The starting design was a 66-residue minibinder that laid two helices against a DUF4440 domain-containing protein from Bradyrhizobium.

Target sequence: MTVEPLPTASAGVVEFFRDWLETFAGYVREVDYASARPLFHPDVLAFGTHNDVIPGLDQWVTTQWDNVWPKTTGFRFVLDQTSVLASSDGSMATVIAPWTSTGYHPDDSAFPRPGRATMIFSRNGDGWLCVHSHMSLNRGVPQASHANRPVKAR

Starting binder sequence: GMSIEEMSQEEREEIREELMPIFAKLFKGVNRIGALAAATGDPKIDELLYKGIEALRQLRAVINSL

The two are predicted to dock like this:
């Protein structure tokens, strides 16, 4: 019995998720929560920094987005290193993507703030919604960032 | 016609603010088509989605450069 190849999504579906990532990253850079919210299931499950699962989009916004998006700049996914896997019936997809951003020390000096994401999507009548997000910093990257940009739209 | 270089920063920002909500509506349509491509596995839909998104990404890059 041979191991089947990875269930890589079709070229069109891969391009869709690349566009999804660019769209989301644009909202991160603008600190535009209102535009980003519809990309996610309202009951989305996310990992927080205390080893607890953060249940729901509202809690994820207050515990994570508020502490990251206004405090960093330049968020972008590394699209040419992004992989998309899909279930055989096309009902679920997993996006695996490195990302980059810029962090700031208290004295306003900048530092590179790269990381990676695993995001899981479920298909429904309204298209794709992200149902799980696991984002982490690369090893050794400082957790805190000290920019202070306003939230454009909550 | 006017080149982007001839536009003030205020003029460019005004156009970007006008176009962003329109582009958000286009994304909703593309999301529905992306789900359809995955659900059906139809290679014609998949190919058209691929080509359409490449074009939309280029248009988004123009808007973001404003």
């Amino acid at each position: 019995m041979t191991v089947e190849p990875l269930p890589t999504a079709s070229a069109g579906v891969v391009e869709f998720f690349r566009d999804w990532l660019e769209t989301f990253a644009g909202y991160v850079r603008e600190v535009d929560y209102a535009s980003a919210r519809p990309l996610f299931h309202p009951d989305v499950l996310a990992f927080g920094t205390h080893n607890d699962v953060i249940p729901g989009l509202d809690q994820w916004v207050t515990t994570q987005w508020d502490n990251v998006w206004p405090k960093t700049t330049g968020f972008r996914f590394v699209l040419d290193q992004t992989s998309v896997l899909a279930s055989s019936d096309g009902s679920m997809a997993t996006v695996i993507a490195p990302w980059t951003s810029t962090g700031y020390h208290p004295d306003d000096s900048a530092f590179p703030r790269p990381g990676r994401a695993t995001m899981i999507f479920s298909r429904n009548g309204d298209g794709w919604l992200c149902v799980h997000s696991h984002m982490s910093l690369n090893r050794g990257v400082p957790q805190a960032s000290h920019a202070n940009r306003p939230v454009k739209a909550r | 016609g006017m080149s982007i270089e001839e536009m003030s920063q205020e003029e460019r920002e005004e156009i970007r603010e006008e176009l962003m909500p329109i582009f958000a509506k286009l994304f909703k349509g593309v999301n529905r088509i992306g789900a359809l491509a995955a659900a059906t596995g139809d290679p014609k839909i998949d190919e058209l989605l691929y080509k359409g998104i490449e074009a939309l990404r280029q248009l988004r890059a123009v808007i973001n450069s404003l």

All structures here were computer models of the binder with its target, and every outcome was predicted from them rather than measured.

On the binder's first helix, Phe27 rested against the target's Phe16, Trp20, Thr23 and Leu39. The binder's Val30 and Asn31 also met the target's Phe16, and Asn31 hydrogen-bonded to the backbone of the target's Trp128. Farther along, the binder's Ala35, Ala38 and Ala39 lay against a patch formed by the target's Gly90, Arg123, Gly127 and Trp128.

The second helix followed the target from Ser10 to Thr23. The binder's Asp46 made hydrogen bonds at the Ser10 end, Leu49, Tyr50 and Ile53 covered the middle, and Arg57 and Arg60 formed salt bridges with the target's acidic Glu15, Asp19 and Glu22.

Each variant was compared with the baseline, meaning the best design up to that point.

## Variant 1: V30A

The V30A swap in the first helix was predicted to be tolerated, with no real change in rank. The binder's valine had touched the target's Phe16, and alanine still reached the same ring. The extra methyl groups of valine apparently added little. The baseline kept Val30.

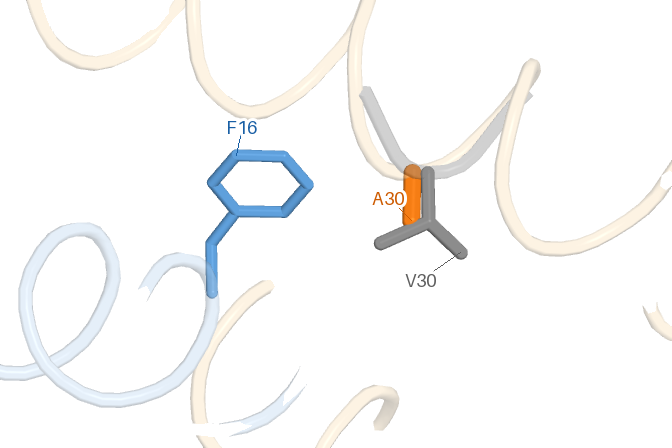
V30A beside the target's Phe16, with the old side chain in gray, the new one in orange and the target in blue. Throughout, dashed lines are the polar contacts of just the one model drawn; a bond that most other predictions lack is treated as absent in the text.

## Variant 2: Y50L

Y50L, in the second helix, outperformed the baseline by a wide margin in silico. Tyrosine had lain across the target's Ala11, Gly12 and Glu15, whereas leucine touched only Gly12 and Glu15. Elsewhere, the binder's Leu49 gained contact with the target's Val13 and Phe16, and the binder's Phe23 reached the target's Thr23, although the salt bridge from binder Arg57 to target Glu22 was lost.

Glycine leaves a helix's backbone exposed, so a partner can approach closely. The smaller leucine may have let the binder settle over the target's Gly12 in a way the ring had prevented. Leu50 was carried forward.

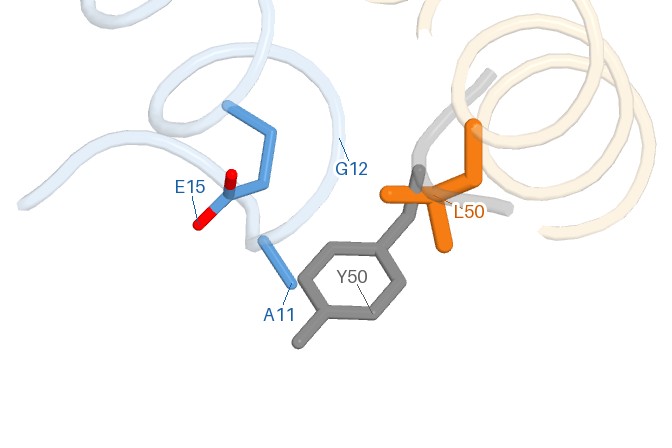
Y50L against the target's Ala11, Gly12 and Glu15.

## Variant 3: L50F

With L50F, the predicted effect was strongly negative. Phenylalanine added the target's Ala11 to the contacts leucine had made, much like the original tyrosine, and the recently gained contacts of the binder's Leu49 and Phe23 disappeared. The binder's Glu54 also came near the target's Glu15, pairing like charges. Since phenylalanine has no hydroxyl, the ring itself seemed to be the difficulty at this position. Leu50 stayed.

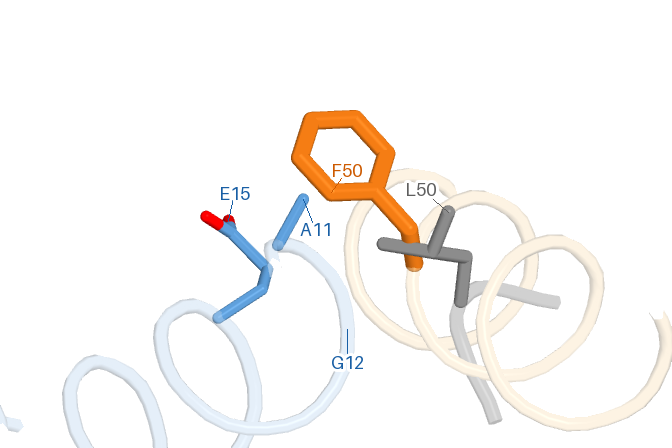
L50F with the target's Ala11, Gly12 and Glu15.

## Variant 4: D46E

The D46E variant ranked about level with the baseline. Like aspartate, glutamate at this second-helix position hydrogen-bonded to the target's Ser10 and the backbone of Gly12, and the longer side chain also leaned on that glycine. Meanwhile, the binder's Ala38 lost the target's Gly90, and the binder's Leu49 lost the target's Val13. Either acid appeared able to supply the hydrogen bonds, and Asp46 was retained.

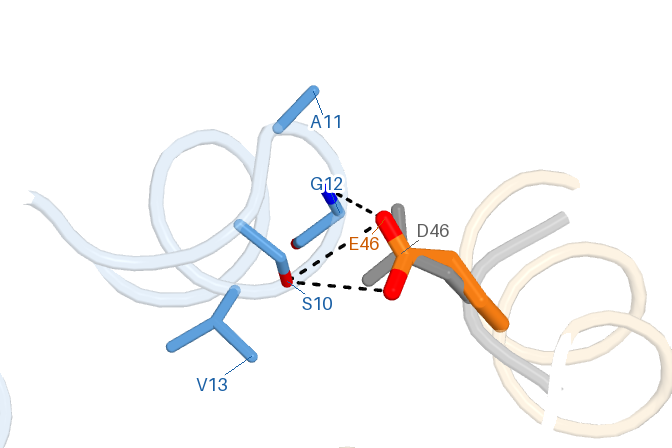
D46E near the target's Ser10, Ala11, Gly12 and Val13.

## Variant 5: L50W

L50W was predicted to be severely damaging. Where leucine had touched the target's Gly12 and Glu15, tryptophan met only Glu15, and the binder's Leu49 came away from the target's Val13. Tyrosine, phenylalanine and tryptophan had now all ranked far below leucine, which suggested that a broad, rigid ring fitted poorly against this stretch of the target's helix. The baseline was unchanged.

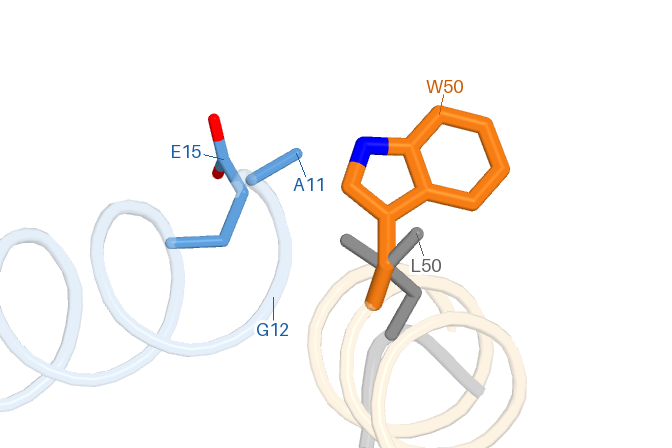
L50W alongside the target's Ala11, Gly12 and Glu15.

## Variant 6: G34A

The G34A swap in the first helix had a positive predicted effect. Glycine had only grazed the target's Val13 and Trp128, while alanine's methyl group sat against the target's Phe16. It probably filled a small hydrophobic gap. Alanine also favors helix formation more than glycine does, which may have contributed. Ala34 joined Leu50 in the baseline.

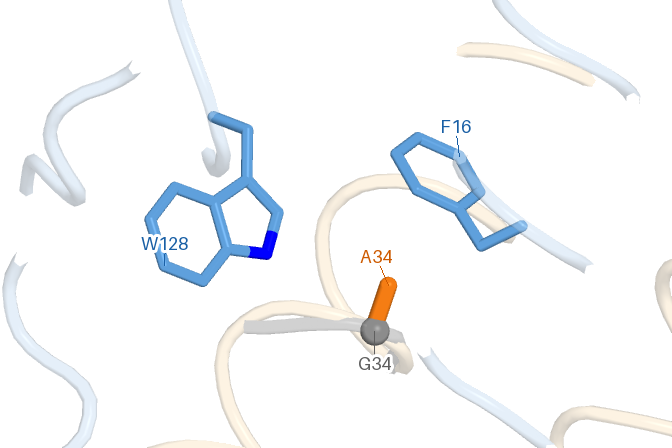
G34A next to the target's Phe16 and Trp128.

## Variant 7: A34V

A34V underperformed badly in silico. Valine kept alanine's contact with the target's Phe16 and added Trp128. Farther along the helix, however, the binder's Ala38 lost the target's Gly90 and Trp128, and the binder's Ala39 lost the target's Arg123. The likely reading was that the space held a methyl group, while a branched side chain propped this end of the helix off the surface. Ala34 remained.

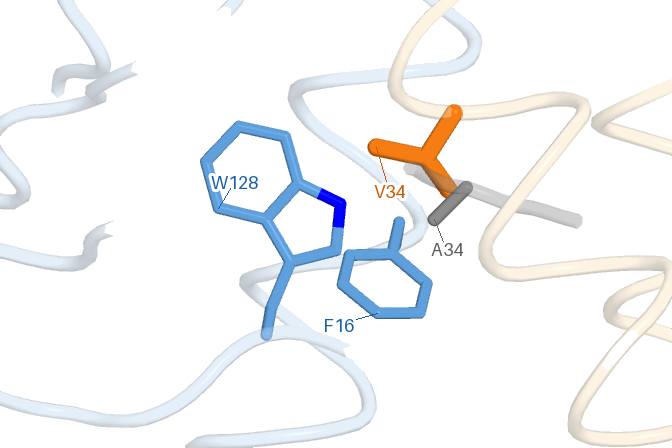
A34V with the target's Phe16 and Trp128.

## Variant 8: E17R

The predicted effect of E17R, in the first helix, was neutral. Neither glutamate nor arginine held a lasting contact with the target, so the charge reversal probably had little to act on. The swap was not adopted.

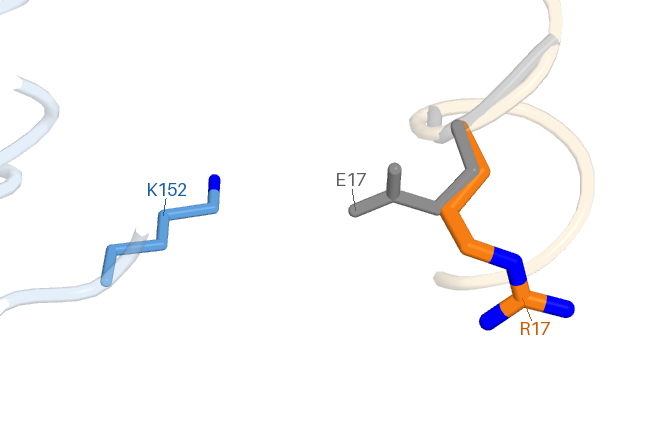
E17R, shown with the target's Lys152.

## Variant 9: N31L

The N31L variant ranked far lower than the baseline. Leucine touched the target's Phe16, Gly127 and Trp128 just as asparagine had, but it could not make the hydrogen bond to the Trp128 backbone. The binder's Ala38 and Ala39 also lost the target's Gly90 and Arg123, respectively.

Despite its aromatic surroundings, this first-helix position seemed to need a polar group. Covering a backbone group without giving it a hydrogen-bond partner is generally costly, and the bond may also have held the helix in place. Asn31 was kept.

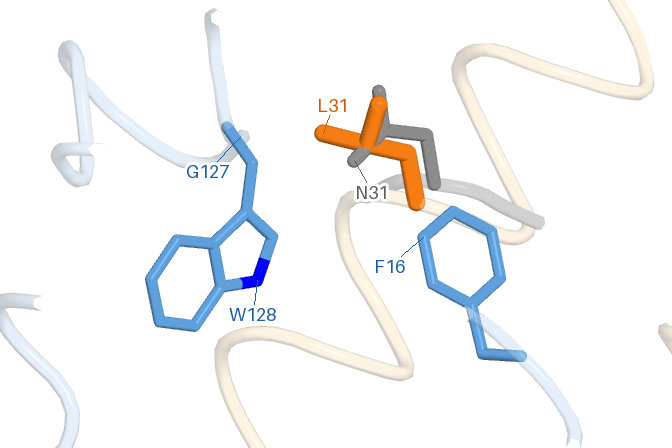
N31L among the target's Phe16, Gly127 and Trp128.

## Variant 10: A38V

For A38V, the predicted effect was negative. Alanine, late in the first helix, had touched the target's Gly90 and Trp128. Valine kept these and also reached the target's Val13 and Arg123, but the binder's neighboring Ala39 lost its own contact with that arginine. The added contacts may have reflected crowding more than a better fit, and valine is also less suited to a helix. The baseline retained Ala38.

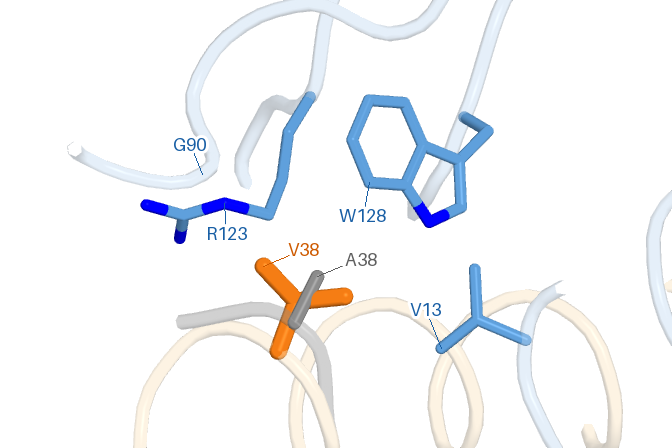
A38V amid the target's Val13, Gly90, Arg123 and Trp128.

## Variant 11: F23V

F23V, in the first helix, underperformed the baseline in silico. The binder's phenylalanine had rested on the target's Thr23, whereas valine made no stable contact. The binder's Phe27 lost that threonine too, and the binder's Leu56 lost the target's Asp19. The binder's Arg57 moved against the target's Glu15 and regained its salt bridge with Glu22, evidently without making up the difference. Valine was probably too short to cover this part of the interface, and Phe23 stayed.

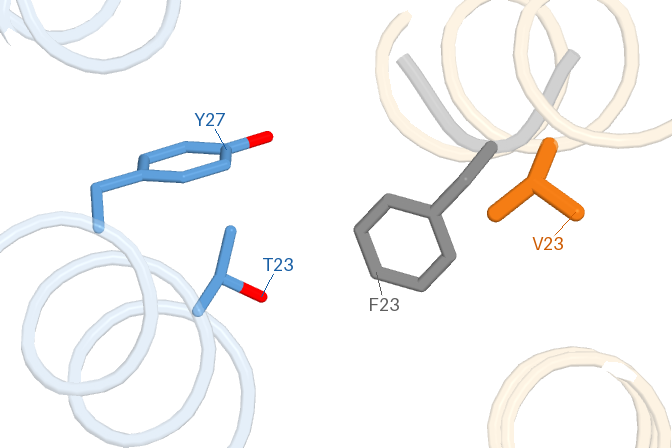
F23V near the target's Thr23 and Tyr27.

## Variant 12: K44E

The K44E swap in the second helix left the ranking essentially unchanged. Neither the lysine nor the glutamate engaged the target steadily, consistent with a position outside the interface. Lys44 remained in the baseline.

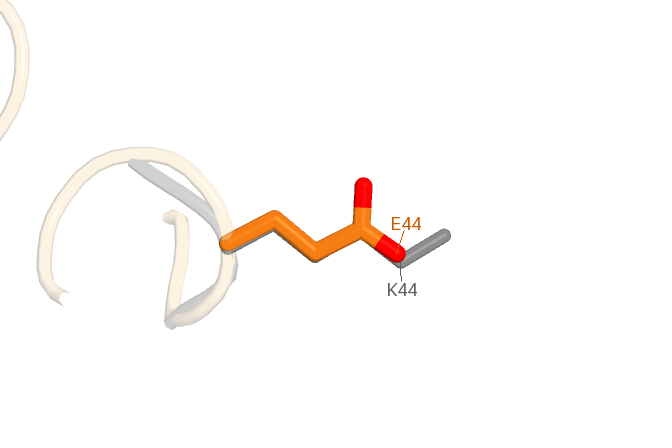
K44E on the binder, with no target residue near enough to be drawn.

## Variant 13: L56H

L56H, in the second helix, was predicted to be advantageous. Leucine had simply lain against the target's Asp19. Histidine kept that contact, added a hydrogen bond to the aspartate and reached the target's Thr23. The binder's Arg57 recovered its salt bridge with the target's Glu22, while the binder's Phe27 lost the target's Thr23.

Those last changes had also accompanied F23V, which ranked lower, so the histidine's own interactions were the likelier explanation. Its ring can donate a hydrogen bond to a carboxylate, which leucine can only cover. His56 entered the baseline.

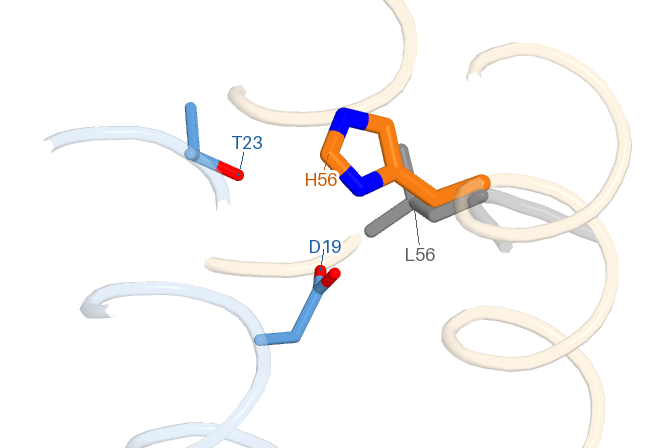
L56H facing the target's Asp19 and Thr23.

## Variant 14: I53V

I53V was predicted to be tolerated, bringing no clear gain or loss. Although a carbon smaller, valine touched the target's Glu15, Phe16 and Asp19 just as isoleucine had. Either branched hydrophobic side chain seemed sufficient in the middle of the second helix. Ile53 was left in place.

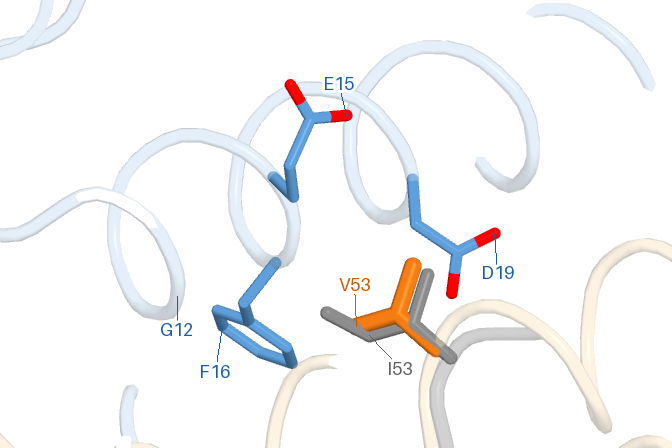
I53V over the target's Gly12, Glu15, Phe16 and Asp19.

## Variant 15: D46E

Tried again on the baseline that now carried Ala34 and His56, D46E once more had a neutral predicted effect. Glutamate preserved the hydrogen bonds to the target's Ser10 and Gly12 backbone and pressed against the glycine. As before, the binder's Ala38 and Leu49 lost the target's Gly90 and Val13, respectively. The extra length offered no apparent benefit in either setting, and Asp46 stayed.

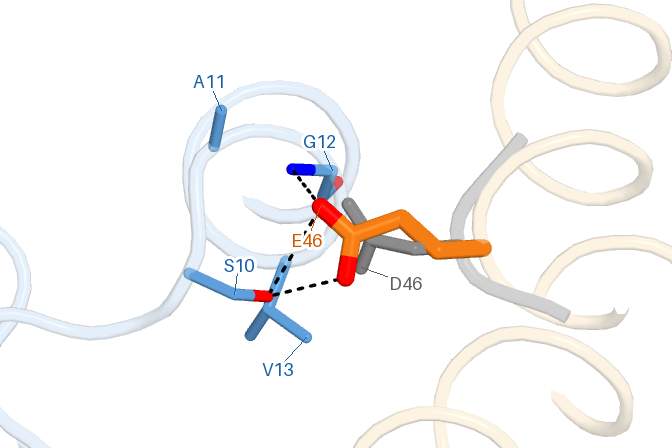
D46E in the later baseline, with the target's Ser10, Ala11, Gly12 and Val13.

## Variant 16: R57Q

The R57Q variant ranked about the same as the baseline. Arginine, in the second helix, had formed salt bridges with the target's Glu15 and Glu22, whereas glutamine only brushed Asp19 and Glu22. The contacts did not explain why this loss mattered so little, though salt bridges exposed to water often contribute modestly. Arg57 was retained.

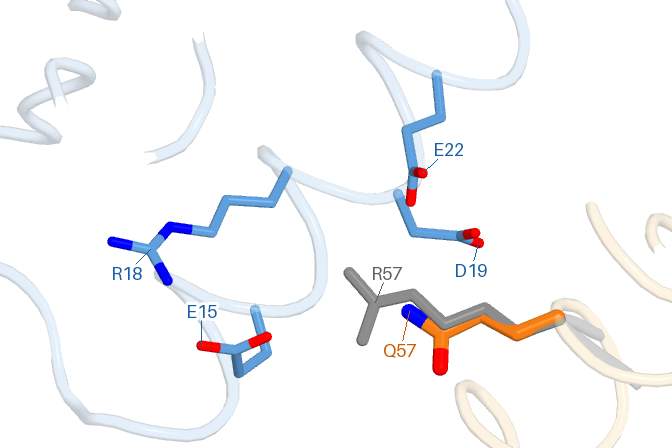
R57Q near the target's Glu15, Arg18, Asp19 and Glu22.

## The final design and what the predictions favored

The best design overall carried Y50L, G34A and L56H. It ranked far higher than the starting design, and its interface was predicted with confidence.

Final binder sequence: GMSIEEMSQEEREEIREELMPIFAKLFKGVNRIAALAAATGDPKIDELLLKGIEAHRQLRAVINSL

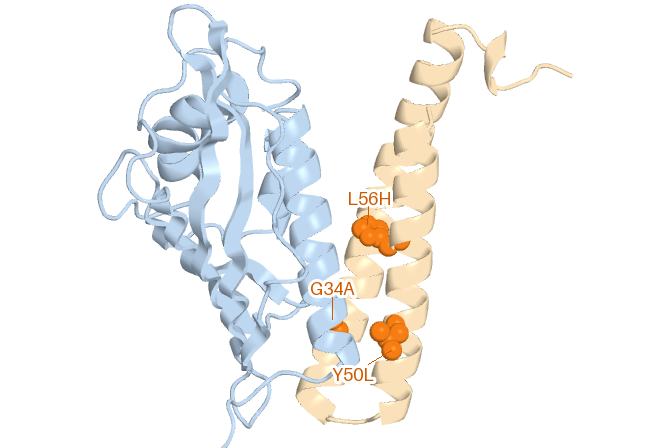
The whole final complex, with the target in pale blue, the binder in pale orange and the side chains that differ from the start as orange spheres.

The predictions favored a close, mostly hydrophobic fit around the target's Phe16, which the binder's Phe27, Val30, Asn31, Ala34, Leu49 and Ile53 all touched. Size mattered at particular points. Leucine suited binder position 50, over the target's Gly12, and alanine suited positions 34 and 38. Phenylalanine did better than valine at binder position 23, although it made no steady target contact in the final model.

The favored polar residues had specific partners: binder Asn31 for the backbone of the target's Trp128, binder His56 for the target's Asp19, and either acid at binder position 46 for the target's Ser10 and Gly12 backbone. The binder's Arg60 paired with the target's Asp19 and Glu22, but neither it nor Phe27 or Leu49 was varied, so their roles rested on modeled contacts alone. Binder positions 17, 30, 44, 53 and 57 tolerated the swaps tried.

The predictions argued against aromatic rings at binder position 50, valine at 34 or 38, and hydrophobic residues that give up the hydrogen bond at 31 or 56. They favored side chains sized to let both helices lie close to the target, even where a larger residue would touch more of it.